# Substitutions in a minibinder against a Lar family restriction alleviation protein

The site considered here mixes aromatic and aliphatic side chains with carboxylates and loop backbone. A binder must cover the nonpolar groups without leaving their polar neighbours deprived of both water and hydrogen-bond partners. The target is a Lar family restriction alleviation protein from Hyphomicrobiales, and the binder is a helical miniprotein of 92 residues.

Target sequence: MLNRYHAGNCPFCRQGRLFLFRNGTTEDIYAHCEECEWGYLTPQEIEQTSGFLTLLEDFEADYATLEEISRSVWANYTLAKADDKSGNP

Starting binder sequence: PNAAVRRLKELFEQIKEGRRQMVETKREIKKYPGDMRLRRRLAELTAEVRSLLGQSFDIARNDPELSPEERDDALTMANIFAMQFQMILNFQ

Folding the sequences together gives this model.
Amino acid sequence: MLNRYHAGNCPFCRQGRLFLFRNGTTEDIYAHCEECEWGYLTPQEIEQTSGFLTLLEDFEADYATLEEISRSVWANYTLAKADDKSGNP
Amino acid sequence: PNAAVRRLKELFEQIKEGRRQMVETKREIKKYPGDMRLRRRLAELTAEVRSLLGQSFDIARNDPELSPEERDDALTMANIFAMQFQMILNFQ
Repeated sequence: MLNRYHAGNCPFCRQGRLFLFRNGTTEDIYAHCEECEWGYLTPQEIEQTSGFLTLLEDFEADYATLEEISRSVWANYTLAKADDKSGNP
Repeated sequence: PNAAVRRLKELFEQIKEGRRQMVETKREIKKYPGDMRLRRRLAELTAEVRSLLGQSFDIARNDPELSPEERDDALTMANIFAMQFQMILNFQ
């Protein structure tokens, strides 16, 4: 099971959460929408709704660790850890 | 959820997978540009995704069981997928 940190809702589709990943080629930490696949390299790109379609990129990615996030442009961004609850009473 | 919402979710999942396969197939065609099996596969995927998009828009625009909020969400996603479909068609 993976640690999954997200930056809230995607401003583009308004339906997916923005999970943080590490680009295996550049080492950049970026946000990725679980629903529309839009990506954001910086918090400013979220604010501006100015990202990119990750489907067209050709790199490997893994969920970012808290350590990796702490050394990135996302270090002071408000994040939530994904809740692994499977049901709601 | 109502039947229209369930059907849209199914269609959207199929579109998501179709998009992924289209991009992957286009990348394979770059590696093997003379492989007619890959080109036929891409044509089939393209037709399938176009059909899934059409079905999604039909429900999102016309199904009376969708609430206003559900309709807005569905149209937003369908429009995004349609835009991405065009981006993928133009992807070299």

All structures and outcomes are computed predictions, and real binding may differ. Each variant is made from, and compared with, the baseline, meaning the best design up to that point. Substitutions always refer to the binder.

## The nonpolar face of helix 3 and its surroundings

Adding I80F to the binder should make binding much weaker. In the baseline, I80 on helix 3 rests against target F12 and C13, whereas the variant has no reliably predicted binding mode. Phenylalanine is also hydrophobic, so the likely difficulty is fitting a larger, flat ring into the space occupied by isoleucine.

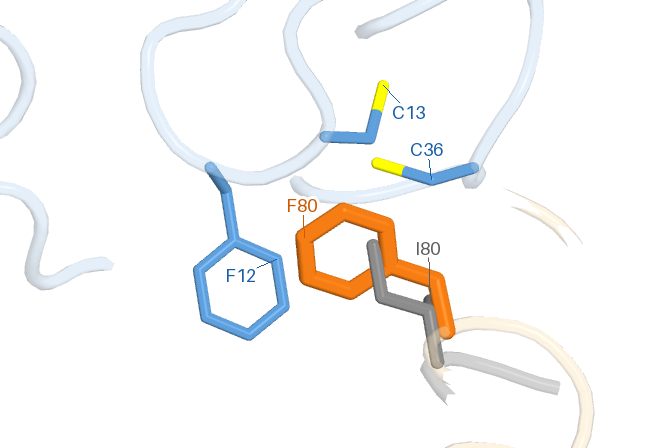
I80F is shown beside target F12, C13 and C36, with the old side chain in gray, the new one in orange and target residues in blue. The close-ups each come from a single predicted structure, whose polar contacts are dashed; the discussion ignores those that don't recur across predictions.

The predicted effect of R27L/M87W on binding is strongly negative. Binder R27, on helix 1, hydrogen-bonds to the backbone of target L55, L56 and E57, while binder M87 lies against target W38, L53 and L56. The variant cannot be placed with confidence. A leucine side chain cannot donate hydrogen bonds, and tryptophan is bulkier and stiffer than methionine, so either substitution could be responsible.

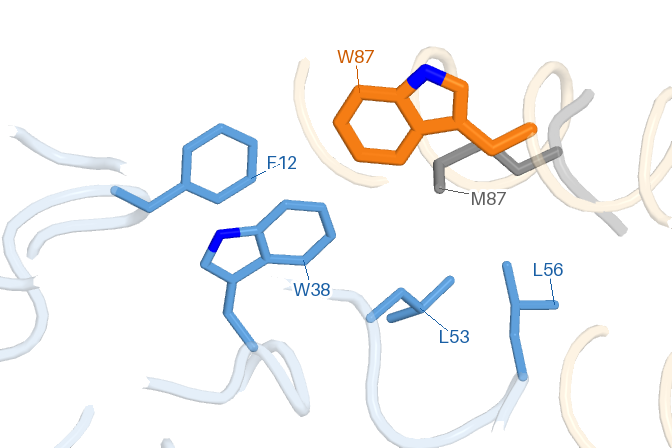
M87W is shown with target F12, W38, L53 and L56.

Relative to the baseline, F81R is expected to weaken the interaction. Binder F81, on helix 3, only grazes target E35, whereas arginine hydrogen-bonds to its backbone. Although helix 1 gains some packing, binder K16 loses its salt bridge to target E35, and binder D73 loses its backbone hydrogen bond to target Q15. The new contacts apparently do not repay these losses.

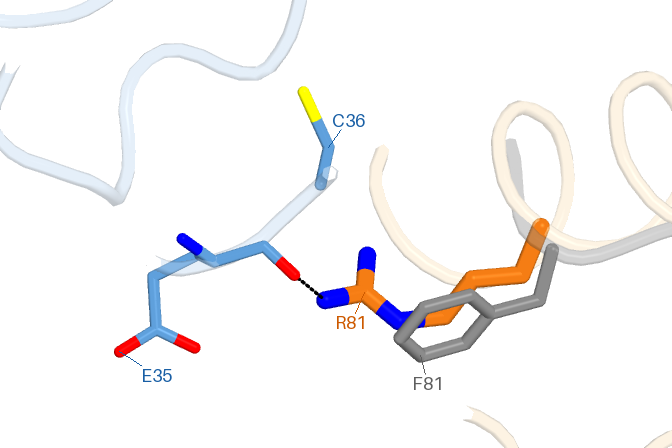
F81R is shown with target E35 and C36.

The R27H/I80W variant looks like a large step backward in the prediction. No dependable complex emerges to replace the one held by the hydrogen bonds of binder R27 and the packing of I80. Histidine has less reach than arginine, and tryptophan may crowd position 80 as phenylalanine seems to, but this variant does not separate the two effects.

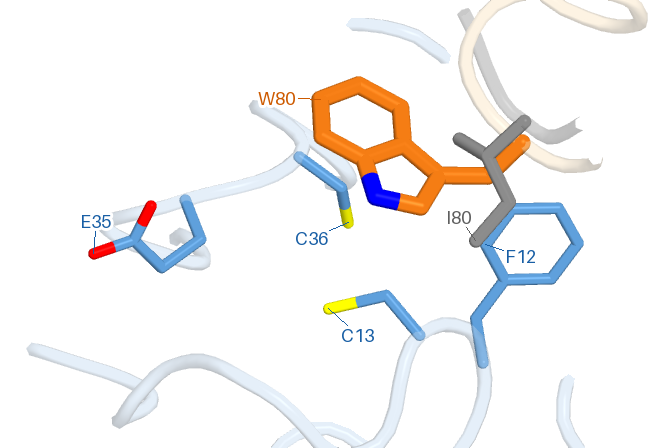
I80W is shown with target F12, C13, E35 and C36.

## Contacts with the target loops

R27Y leaves the design a weaker predicted binder. Tyrosine still lies against target D58 and hydrogen-bonds to the backbone of L56, but the bonds to target L55 and E57 disappear. Its hydroxyl probably cannot replace a guanidinium group, which spreads its donors along the backbone and brings positive charge to an acidic region.

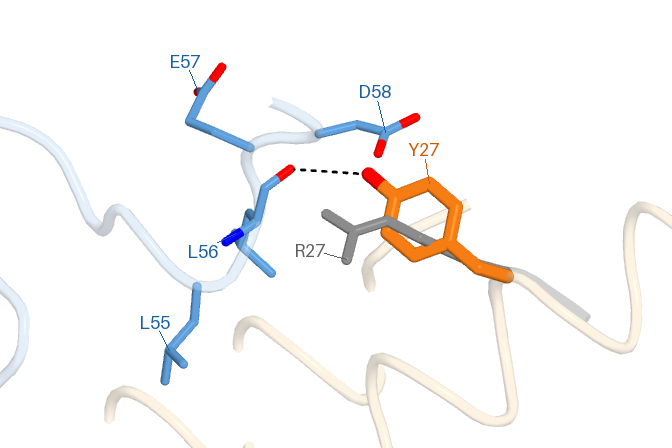
R27Y is shown with target L55, L56, E57 and D58.

Introducing M77Q/F91V should weaken binding considerably. Binder M77, on helix 3, covers target C13 and Q15, and binder F91, in the terminal loop, covers target L56. The variant's position on the target is uncertain. Greater polarity at 77 and shorter reach at 91 could each reduce nonpolar burial.

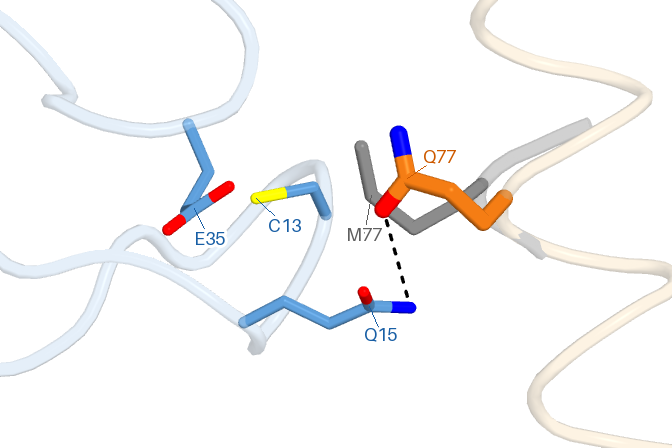
M77Q is shown with target C13, Q15 and E35.

The computed effect of R27H/F91I is strongly negative. In the baseline, binder R27 and F91 both engage target L56, through its backbone and by packing, respectively. Shortening both may loosen this end of the interface, although the variant yields no trustworthy structure in which to check this.

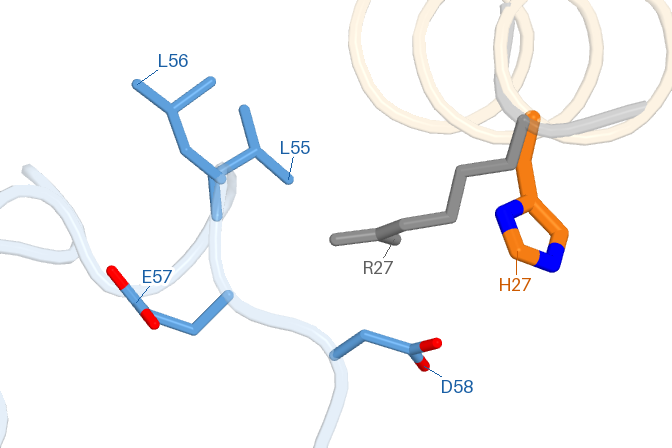
R27H is shown with target L55, L56, E57 and D58.

Compared with the baseline, K16G/D72L makes the modelled interaction much weaker. Binder K16 and D72 form salt bridges with target E35 and R14, respectively, and the variant has no well-defined binding mode. Neither replacement is charged, and glycine may also destabilize helix 1. The starting design remains the baseline.

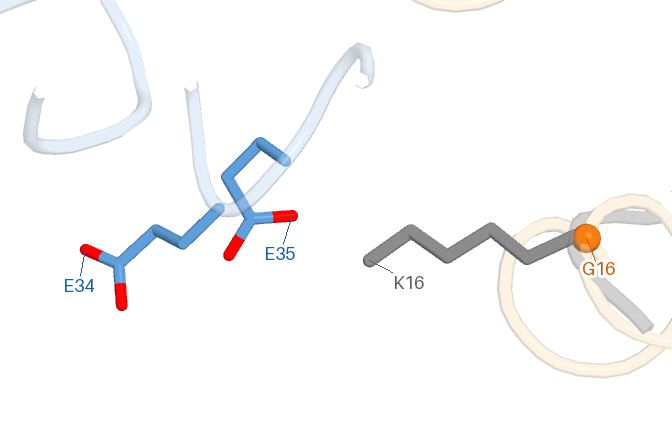
K16G is shown with target E34 and E35, with the variant laid onto the earlier design's pose.

## The target leucine patch and the interface rim

E13R/Q84E leaves the design a stronger predicted binder and is carried forward. Binder position 13, on helix 1, makes no persistent target contact with either side chain. On helix 3, Q84 hydrogen-bonds to the backbone of target C36 and touches L53, whereas E84 lies against target W38 and L53. Binder R20 and V23 gain contact with target L55, while binder M87 leaves target L53. Arginine may complement the acidic site from a distance, or the packing may improve, but neither substitution can be credited alone.

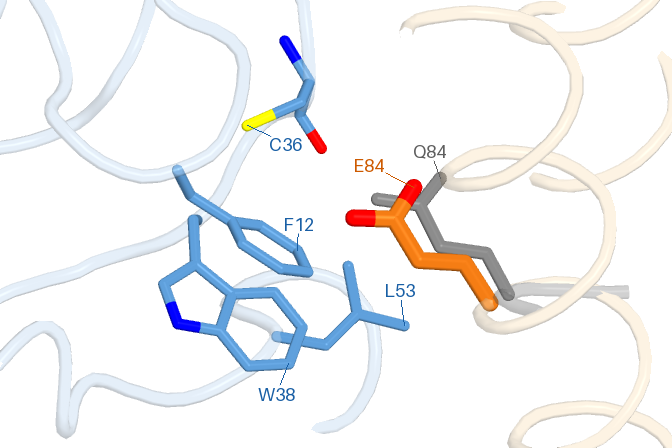
Q84E is shown with target F12, C36, W38 and L53.

The R20K/F91Y variant looks like an improvement in the prediction and becomes the baseline. Both substitutions are conservative: binder K20 still meets target L55, and binder Y91 still meets target L56. Binder K16 gains a hydrogen bond to the backbone of target E34, and binder R27 exchanges its bond to the backbone of target L56 for a salt bridge with D58. The benefit may lie in these polar adjustments.

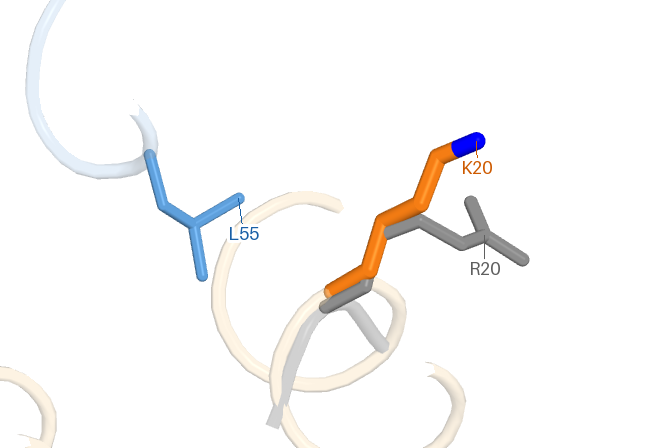
R20K is shown with target L55.

Adding D73E/Y91L should make binding weaker. Binder E73, on helix 3, preserves the backbone hydrogen bond and packing with target Q15, and binder L91 still touches target L56. Binder M87 even regains target L53, so the contacts do not explain the decline.

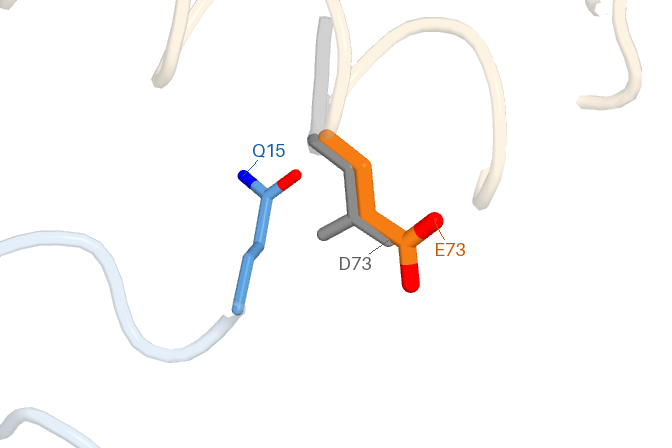
D73E is shown with target Q15.

The predicted effect of E28L is negative. Neither glutamate nor leucine at this helix 1 position engages the target consistently, leaving no explanation at the interface. An effect on the binder's own helix or surface is possible.

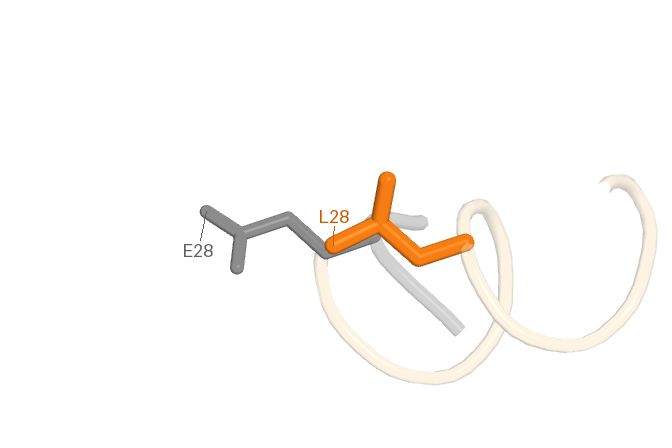
E28L is shown with no target residue close enough to be drawn.

Relative to the baseline, Y91F is expected to weaken the interaction. Either ring rests on target L56, but with phenylalanine the salt bridge between binder R27 and target D58 is lost. Because binder K20 is retained, this reversion isolates a contribution from tyrosine, whose hydroxyl may indirectly favor that bridge.

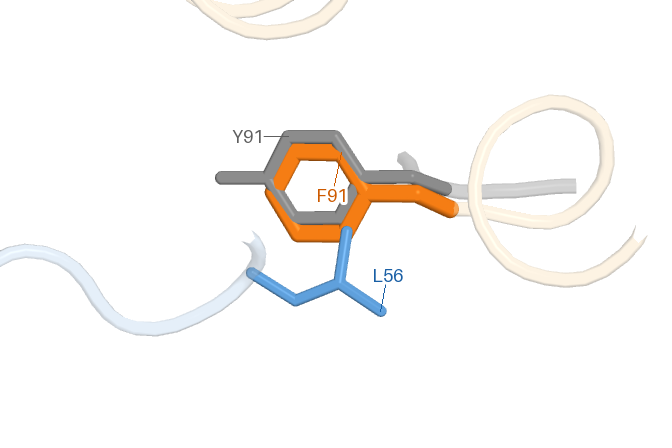
Y91F is shown with target L56.

The V23Y/M83V variant looks like a major setback in the prediction. Tyrosine extends the contact of binder position 23 from target L55 to L56 as well, but binder R27 loses its bond to the L55 backbone. On helix 3, valine gives up the packing of M83 against target F12 and W38. Crowding at 23 and lost coverage at 83 are both plausible causes.

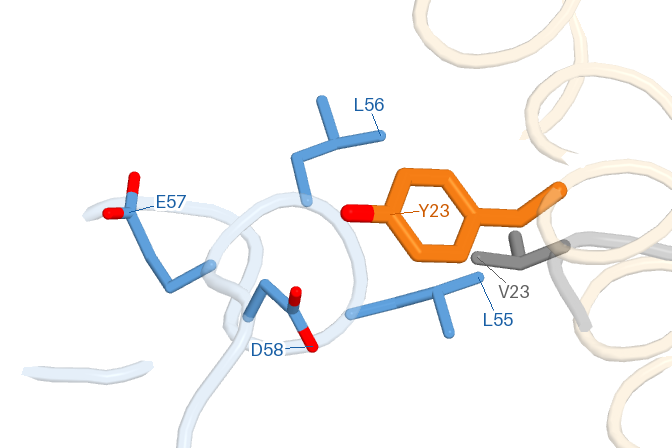
V23Y is shown with target L55, L56, E57 and D58.

## Around target Q15 and W38

F12R leaves the design a stronger predicted binder and is retained. The binder's F12, on helix 1, has no lasting target contact, while R12 just brushes target Q15. Binder K16 also gains packing against target E35. These small changes offer only a partial explanation, and added positive charge near an acidic surface may contribute.

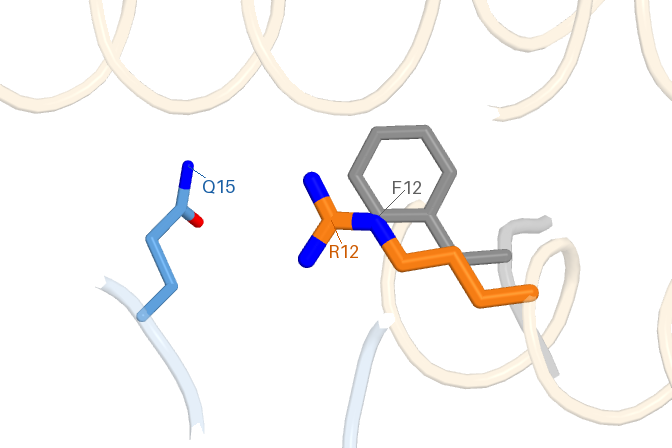
Binder substitution F12R is shown with target Q15.

Introducing E84L should make binding much weaker. Leucine keeps the contacts with target W38 and L53 and adds C36. However, binder M77 loses target C36, and binder K16 loses both its packing against target E35 and its hydrogen bond to that residue's backbone. A branched, nonpolar side chain at 84 appears to disturb contacts that glutamate accommodates.

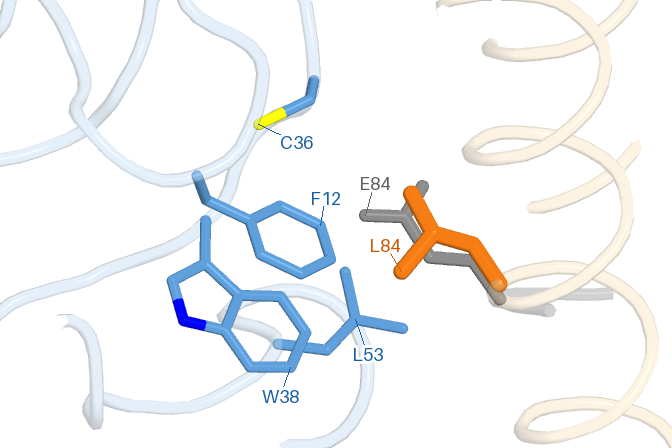
E84L is shown with target F12, C36, W38 and L53.

## The interface as a whole

The best design of the series carries F12R/E13R/R20K/Q84E/F91Y. It is predicted to bind far better than the starting design, with a confidently modelled interface.

Final binder sequence: PNAAVRRLKELRRQIKEGRKQMVETKREIKKYPGDMRLRRRLAELTAEVRSLLGQSFDIARNDPELSPEERDDALTMANIFAMEFQMILNYQ

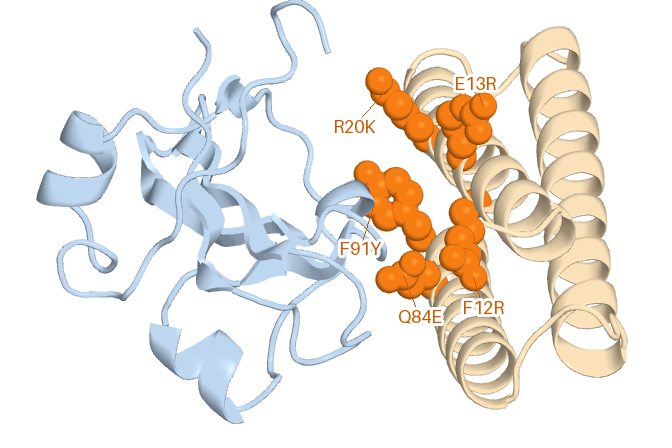
The final complex is shown with the target in pale blue, the binder in pale orange and the side chains that differ from the start as orange spheres.

The predictions favor a binder whose helix 3 presents flexible or moderately sized nonpolar side chains. Binder M77 and I80 cover the region around target C13, M83 covers target F12 and W38, and M87 and I88 extend the surface over the target leucines. Within this face, position 84 prefers glutamate to leucine. At its ends, binder D73 meets target Q15, and position 91 prefers tyrosine to phenylalanine against target L56.

On helix 1, the favored design uses long, cationic hydrogen-bond donors. Binder K16 engages the backbone of target E34 and E35, while R19 and R27 combine backbone bonds with salt bridges to target E37 and D58, respectively. Binder K20 and V23 cover target L55. Arginine is favored at peripheral position 12 and, with less certain credit, at 13, but not at 81, so the placement of charge matters.

The predictions argue against an aromatic ring at binder position 80, replacement of R27, and leucine at 28 or 84. Removing the charges at 16 and 72 or replacing the interface methionines also appears unfavorable, although that evidence comes only from paired substitutions.